# Shaping a minibinder against a bacterial thioester hydrolase

An arginine offers its long, positively charged side chain from a strand of our target, the YbgC/YbaW family acyl-CoA thioester hydrolase of Blastococcus aggregatus. A 65-residue minibinder lies along that strand. All structures and outcomes here are model predictions, untested by experiment.

Target: MTEEGPRAVTLAITSRRLSMGDVDQVIAFYGRYFSWMDDGFSELLRVLGHPVSGILQDGYGLPVVETGCRYLRAVGLDESLRIETAVVATRRTSLDIGHVMWADDDQVAVAQTTHVWVRRTPELSPEPVPQWIRAAVTIPEGYQPPPSR

Starting binder: MRVREVTVTVQDGDREVRVRVRRVEYEDEDGPVTEVEISGREDKPVFKPSHMAEALRKAFPELFQ

The two are predicted to dock like this:
């Protein structure tokens, strides 16, 4: 939990202690990371003052069009991950969400997900990313996006 | 460096979403590194975290053995 006021928060921190459901063999770690990234993204939206439920209720959405993860170290049962999530870039109608993941002092993964800001009705239509997202751009320490581009 | 790429279909409700899964393996100064990229095949596909895990499992099932 950050100690700054709401206007100063541009980085979300979430934590996960791995349980039996998370470690279903090595590859389950890879697949599970995407759920943890999505949780971090949801928390980021909340701390920015725009929880995802409100965004959806207002008729907007943030569908994913691309994601990537660099897996640096395996993590096991009962380990805890600290996941730092931020808006790392914006374009006219899209944005990149970055994640840096730590187990203690080890950087275990780095990830990026590209979202499009859309109006959902009458049909999905990309629209300019709102200013509150653009203003939140922050590069977390240790962030180097996977080479997906 | 080894690059492998597979396109798979994942189910999203009543529709199928085609996604590209790209796996890159290489070694850097700190040891072996794996990168995975998952992206839509058309300009309009949208997907969720469960689609990402399903796509990875379908594209590279040997990673789950």
């Amino acid at each position: 939990m950050t100690e700054e006021g709401p206007r100063a928060v541009t980085l979300a921190i979430t934590s996960r202690r791995l349980s039996m459901g998370d470690v279903d063999q090595v590859i389950a770690f890879y697949g599970r990371y995407f759920s943890w990234m999505d949780d971090g993204f949801s928390e980021l939206l909340r701390v920015l003052g725009h929880p995802v439920s409100g965004i959806l209720q207002d008729g907007y959405g943030l569908p994913v069009v691309e994601t990537g993860c660099r897996y640096l170290r395996a993590v096991g049962l009962d380990e805890s991950l600290r996941i730092e999530t931020a808006v790392v870039a914006t374009r006219r109608t899209s944005l990149d969400i970055g994640h840096v993941m730590w187990a203690d002092d080890d950087q275990v993964a780095v990830a990026q997900t590209t979202h499009v800001w859309v109006r959902r009705t009458p049909e999905l239509s990309p629209e300019p990313v709102p200013q509150w997202i653009r203003a939140a751009v922050t590069i977390p320490e240790g962030y180097q996006p996977p080479p997906s581009r | 460096m080894r690059v492998r790429e597979v396109t798979v279909t994942v189910q999203d409700g009543d529709r199928e979403v085609r996604v590209r899964v790209r796996r890159v393996e290489y070694e850097d100064e700190d040891g072996p590194v794996t990168e995975v990229e998952i992206s839509g095949r058309e300009d309009k596909p949208v997907f969720k975290p469960s689609h990402m895990a399903e796509a990875l499992r379908k594209a590279f099932p040997e990673l789950f053995q």

The arginine is R70. The binder's third strand pairs with the target's backbone at V65, T67, C69 and Y71, while its helix covers the target's Y30, G31 and F34. Each step makes several substitutions in the parent, the best binder so far, so explanations are inferences.

## 1. What happens at the start of the pairing strand?

In R22A/P32N/V33I, binder V33 starts against target R70 and L72, P32 grazes L72, and R22 has no steady partner.

Result: Predicted affinity drops sharply, and the parent stays. The variant cannot be placed reliably. Losing proline's rigidity may unsettle the strand, though either other substitution could be responsible.

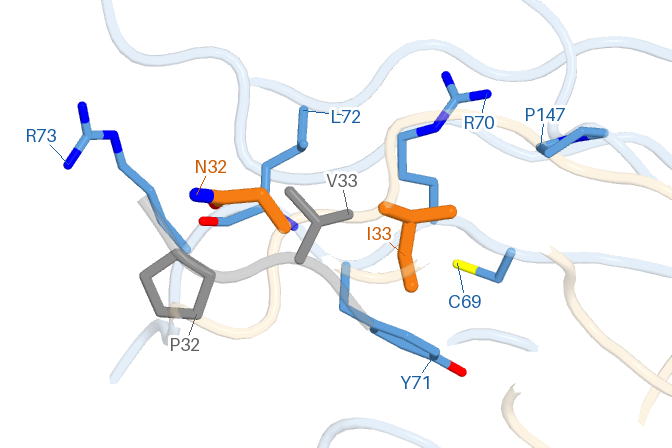
V33I and P32N, laid onto the parent's pose near target R70 and L72, with old side chains gray, new ones orange and target residues blue. Dashes in these pictures mark polar contacts in a single prediction; the text follows the consensus of the predictions, so the two can differ.

## 2. Can the loops take different rings?

F47Y/L63F/F64H changes binder F47, which rests on target V64 and V65, and two tail residues without stable contacts.

Result: The prediction is essentially level, so the parent is kept. Y47 moves to target P63, F63 reaches Y30, and H64 meets F29 and Y30. Binder G40 loses its backbone bond to V65, perhaps offsetting these gains.

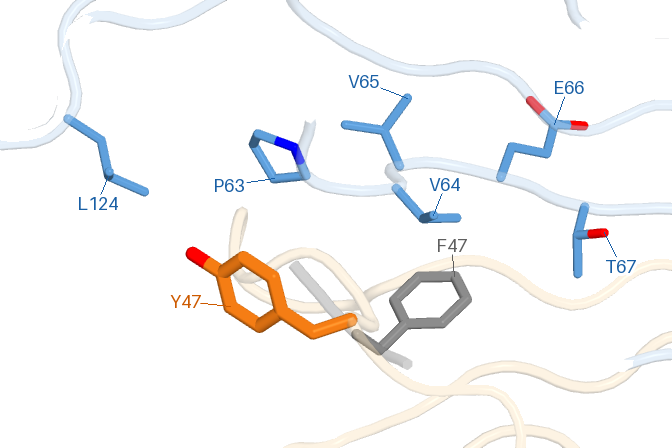
F47Y beside target P63, V64 and V65.

## 3. Can the strand trade charge for hydrophobic groups?

Before E35I/E37M/Q65E, binder E35 forms a salt bridge with target R70 and touches P147. E37 sits against the like-charged E66, and Q65 brushes target Q25.

Result: The variant comes out far behind in the prediction, with no dependable binding arrangement. Isoleucine cannot balance R70's charge, which may outweigh any relief from removing E37.

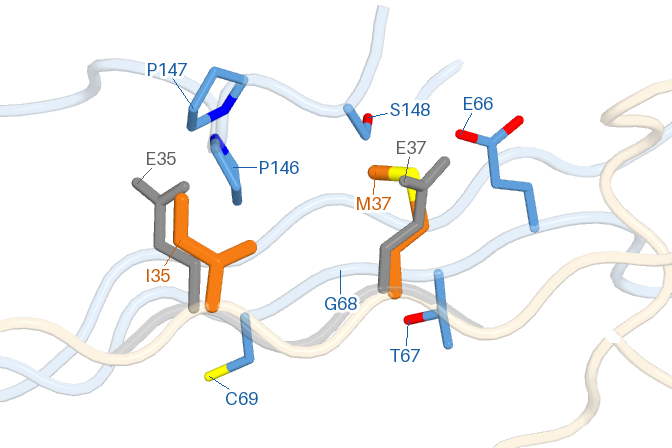
E35I and E37M, laid onto the parent's pose near target E66 and P147.

## 4. What about the beginning of the helix?

E25D/P49A/H51V replaces binder P49, which lies against target F34 and D38. Neither E25 nor H51 has a lasting contact.

Result: Predicted affinity increases, making this the new parent. A49 keeps F34, while D25 and V51 remain off the interface. Binder L56 gains F34, and R22 and E35 hydrogen-bond to the backbone of target R149, though G40 loses its bond to V65. Alanine may let the helix settle differently, but its contribution is not isolated.

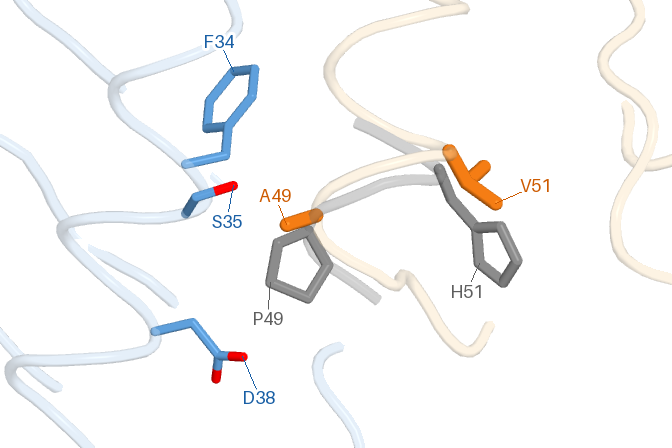
P49A and H51V with target F34, S35 and D38.

## 5. How does the strand's middle respond?

E35L/V36I/E37G alters consecutive binder residues. E35 engages target R70 and the P147–R149 tail, V36 pairs with C69 and touches Y71, and E37 meets P147 near E66.

Result: The substitutions are predicted to impair binding severely and are dropped. The model finds no convincing complex. Leucine cannot form the salt bridge, and glycine's flexibility generally destabilizes strands.

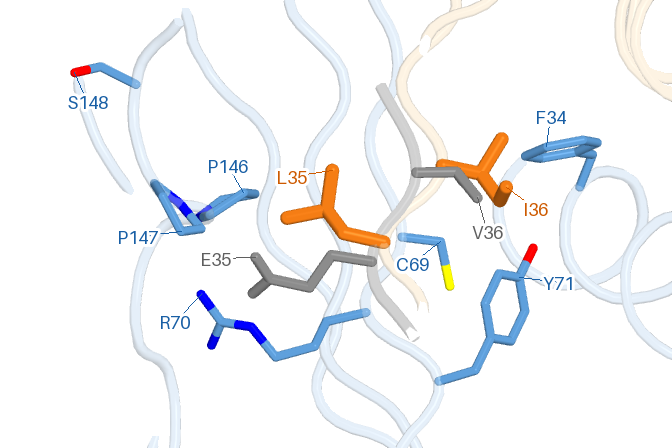
E35L and V36I near target C69, R70 and Y71.

## 6. Do two glutamates and a leucine fit?

Ahead of P32E/F47E/A53L, binder P32 skims target L72. F47 pairs with V64's backbone and leans on V64 and V65, while A53 faces G31.

Result: This set falls well behind the parent in the prediction, and its position on the target is uncertain. Leucine may crowd the space opposite G31, although the glutamates could also matter.

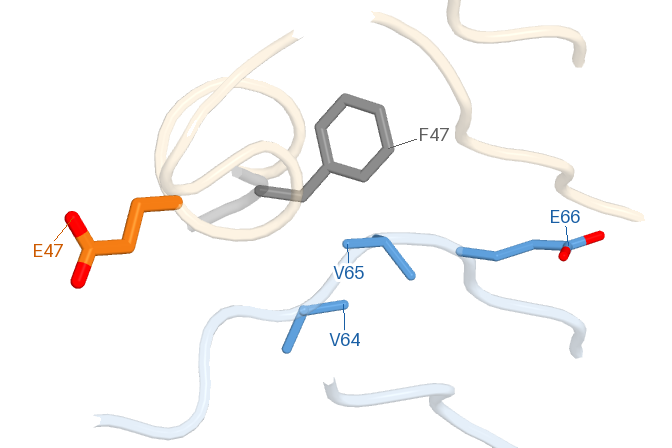
F47E, laid onto the parent's pose beside target V64, V65 and E66.

## 7. What if the leucines branch earlier?

Y26N/L56I/L63V changes binder L56, on target Y30 and F34, and L63, on Y30. Binder Y26 hydrogen-bonds to S148 and touches R149.

Result: Predicted affinity decreases steeply, leaving the parent in place. No trustworthy pose emerges. Isoleucine and valine branch next to the backbone and may fit the aromatic patch less well than leucine.

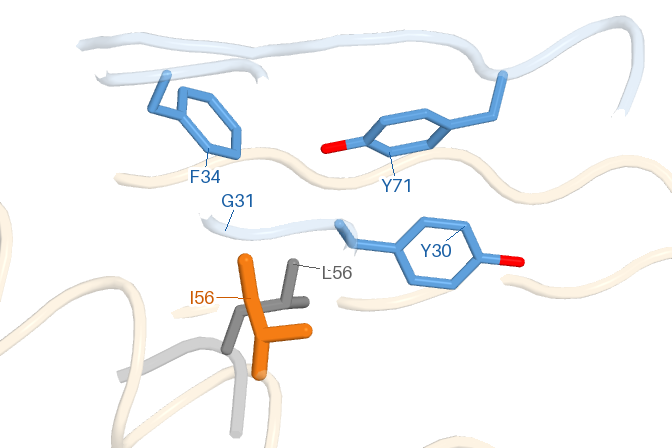
L56I by target Y30, F34 and Y71.

## 8. What do new charges do around the strand's end?

In R18E/S39R/F47D, binder S39 only grazes target V65 and E66. F47 holds V64 and V65, and R18 has no regular partner.

Result: This variant comes out ahead in the prediction and becomes the parent. R39 forms a salt bridge with target E66, a plausible source of the gain. D47 touches P63 and hydrogen-bonds to V64's backbone, as does the backbone of binder V46. E18 stays unengaged. An acid at 47 is evidently acceptable here, despite step 6.

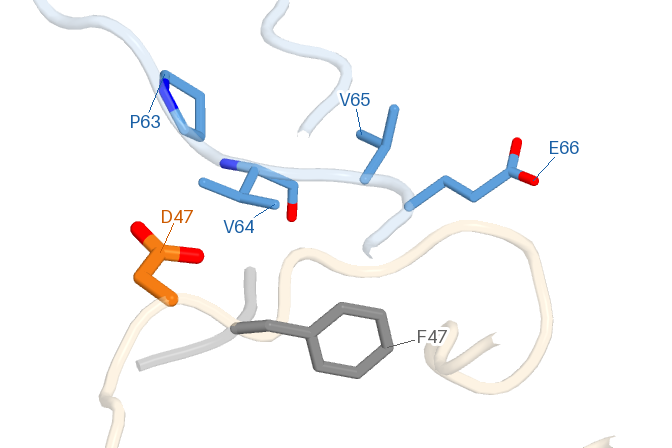
F47D alongside target P63, V64 and V65.

## 9. How much do the charged contacts matter?

R22I/E35L/R39Q neutralizes binder R22, bonded to target R149's backbone, along with E35 and R39, the partners of R70 and E66.

Result: Binding is predicted to weaken greatly, and the variant is discarded. It cannot be positioned with confidence. Removing both salt bridges is a likely cause, with their shares unresolved.

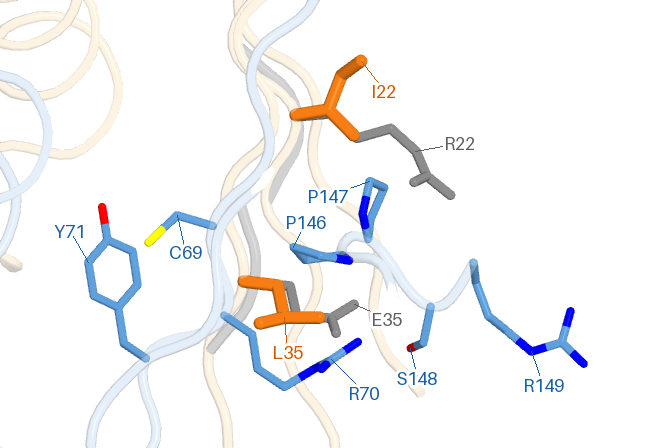
E35L and R22I, laid onto the parent's pose near target R70 and R149.

## 10. Can polar and hydrophobic positions swap character?

Before D43L/V46Q/L56S, binder D43 brushes target V65, V46 pairs with V64, and L56 covers Y30 and F34.

Result: The parent stays far ahead in the prediction. S56 scarcely reaches F34, Q46 loses its contact, and L43 only skims P63 and V64. Serine is probably too small and polar to cover the rings.

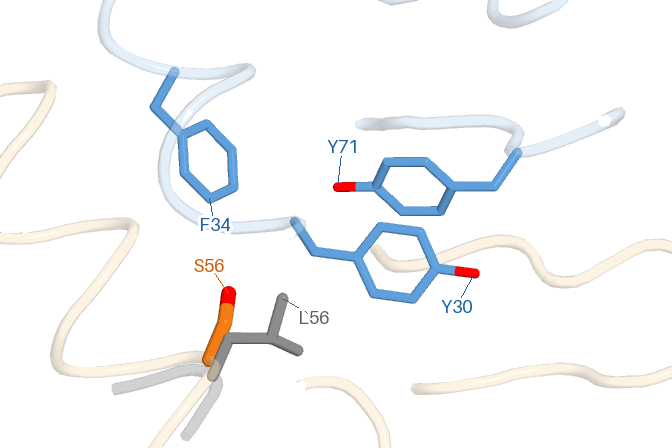
L56S opposite target Y30, F34 and Y71.

## 11. Can the helix face carry an acid?

Y26F/P32N/M52E replaces binder M52, which nestles against target F34 and T67. Y26 lightly touches R70 and S148, and P32 grazes L72.

Result: A large fall in predicted affinity rules this variant out. E52 retains methionine's neighbors, likely at the cost of burying a charge. F26 rests on R70, N32 is unengaged, and binder E35 loses S148.

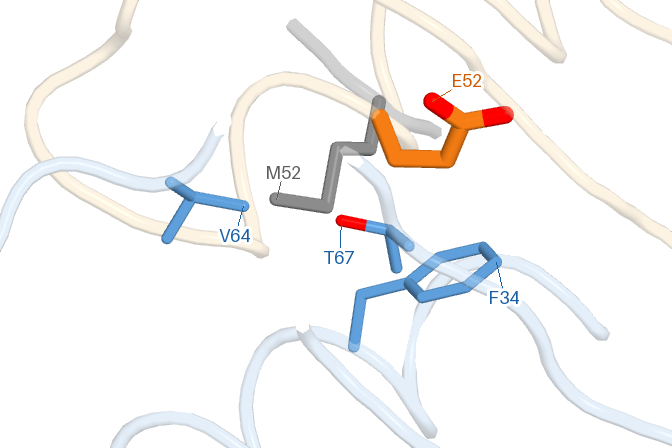
M52E among target F34, V64 and T67.

## 12. What do close chemical relatives do in the strand?

E35D/V36L/E37Q revisits binder E35, on target R70, P147 and S148; V36, on C69 and Y71; and E37, on E66 and P147.

Result: The substitutions are predicted to improve binding and are carried forward. The binder shifts, with D35 keeping the R70 salt bridge while leaving the tail. L36 adds Y30, Q37 lies on G68, and G40 bonds to V65. Keeping the useful charge, removing the repulsion near E66 and extending hydrophobic contact may all help.

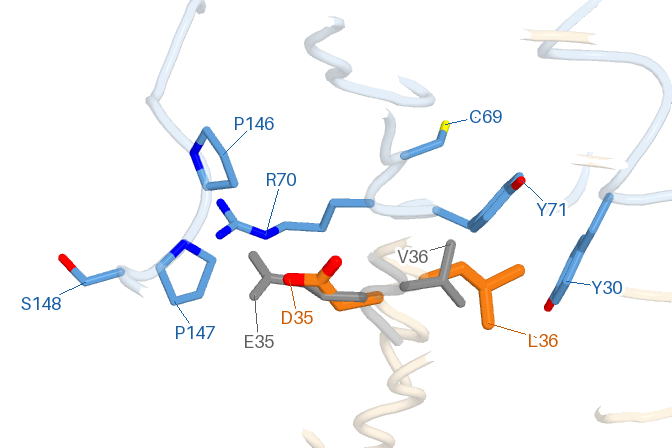
E35D and V36L beside target Y30, R70 and Y71.

## 13. What follows a charge reversal?

D35R/L36F/K48G changes R70's binder partner D35, along with L36, against target Y30 and Y71, and K48, against D38.

Result: The variant trails by a wide margin in the prediction. The strand slides, so R35 bridges to target E66 and F36 pairs with T67, while G48 barely reaches P63. Binder T34 loses its bond to Y71. Repulsion from R70 may drive the slip.

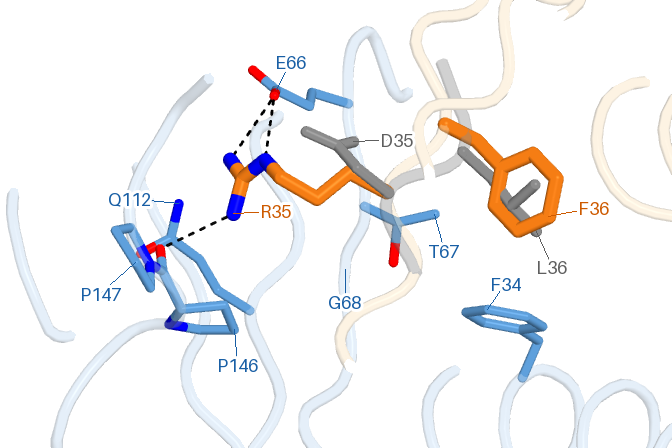
D35R and L36F near target F34, E66 and T67, with the old binder laid onto the new pose.

## 14. What about a shorter strand residue and an acidic helix?

In Y26L/I38V/S50D, binder I38 pairs with target T67, and Y26 skims R70. S50 touches F34 and S35 and hydrogen-bonds to D38.

Result: Predicted affinity is much lower, so the parent remains. In a shifted pose, V38 keeps the T67 bond and meets F34, and L26 still skims R70. D50 loses all steady contact, plausibly repelled by target D38.

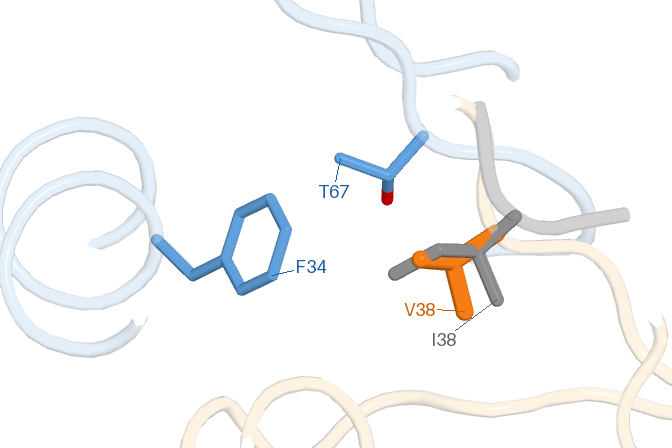
I38V with target F34 and T67.

## 15. Is there room for more hydrophobic bulk?

Before E42V/A49I/M52L, binder A49 touches target F34 and T67 and bonds to D38. M52 spans V64 through T67, and E42 grazes V65.

Result: Binding is predicted to suffer heavily, and the set is dropped. I49 adds target M37 and T113, and V42 pairs with V65, but L52 retains only T67. The strand changes register, with L36 now bonding to Y71. Extra bulk at 49 may displace the binder.

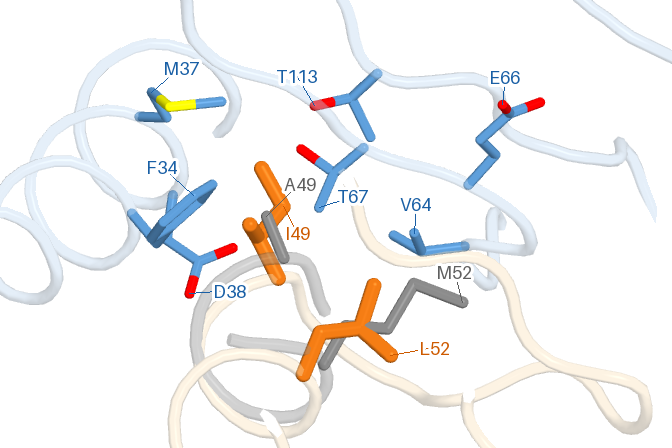
A49I and M52L near target F34, D38 and T67.

## 16. Can another acid approach the arginine?

Y26E/G40E/K48H replaces binder Y26, lightly against target R70; G40, paired with V65; and K48, resting on D38.

Result: The prediction puts this variant far behind the parent. E26 forms a salt bridge with R70, but the pose moves, E40 loses the V65 bond and H48 disengages. Glycine may allow a backbone shape that glutamate resists.

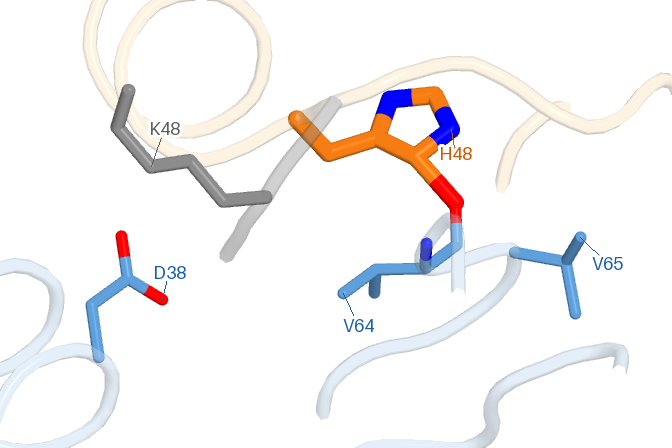
K48H near target D38, V64 and V65.

## 17. How does the helix take longer side chains?

E42M/A49E/L56F changes binder E42, grazing target V65; A49, by F34, T67 and D38; and L56, on F34.

Result: Predicted affinity decreases substantially, and the parent is retained. M42 reaches target V116, and F56 contacts Y30 instead of F34. E49 keeps its backbone bond to D38 but brings a like charge beside it, a likely penalty.

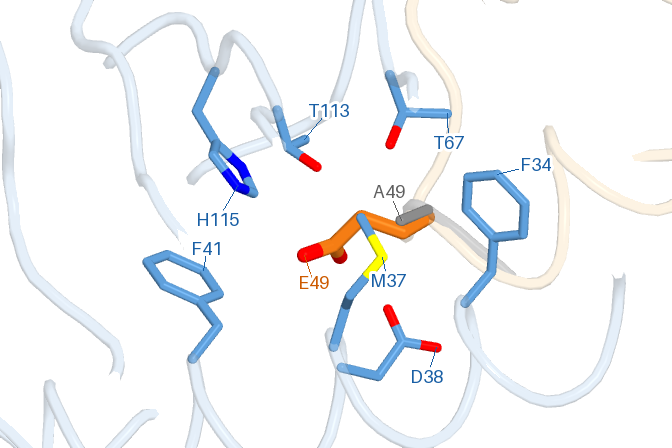
A49E among target F34, D38 and T113.

## What this target wants

The best design comes from step 12 and is far ahead of the start in the prediction. It carries E25D/P49A/H51V, R18E/S39R/F47D and E35D/V36L/E37Q.

Final binder: MRVREVTVTVQDGDREVEVRVRRVDYEDEDGPVTDLQIRGREDKPVDKASVMAEALRKAFPELFQ

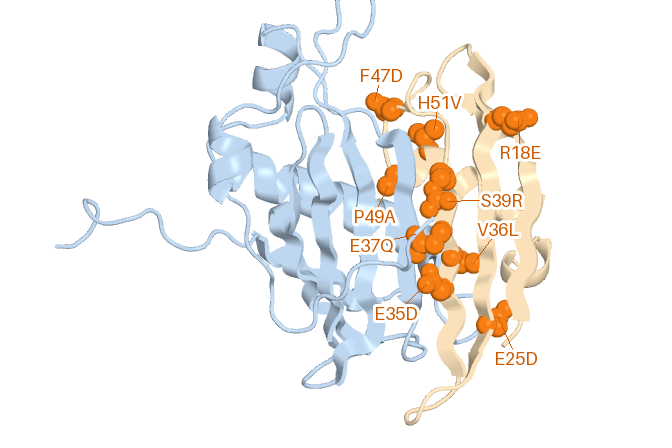
The final complex, with the target pale blue, the binder pale orange and side chains that differ from the start as orange spheres.

The predictions favor a strand held in register, with binder T34, L36, I38 and G40 pairing with target Y71, C69, T67 and V65. They favor an acid at binder position 35 facing R70, leucine at 36 against Y30 and Y71, neutral glutamine at 37, and arginine at 39 beside E66.

On the binder's helix, they favor small residues at 49, 50 and 53, with S50 hydrogen-bonding to target D38. Flexible M52 lies along the target's strand, and L56 covers F34.

The changes to avoid, each seen only alongside others, are removing or reversing the charge at 35, placing acids at 49, 50 or 52, enlarging 49 or 53, and replacing G40 or L56. In these predictions, new contacts do not make up for a strand that slips out of register.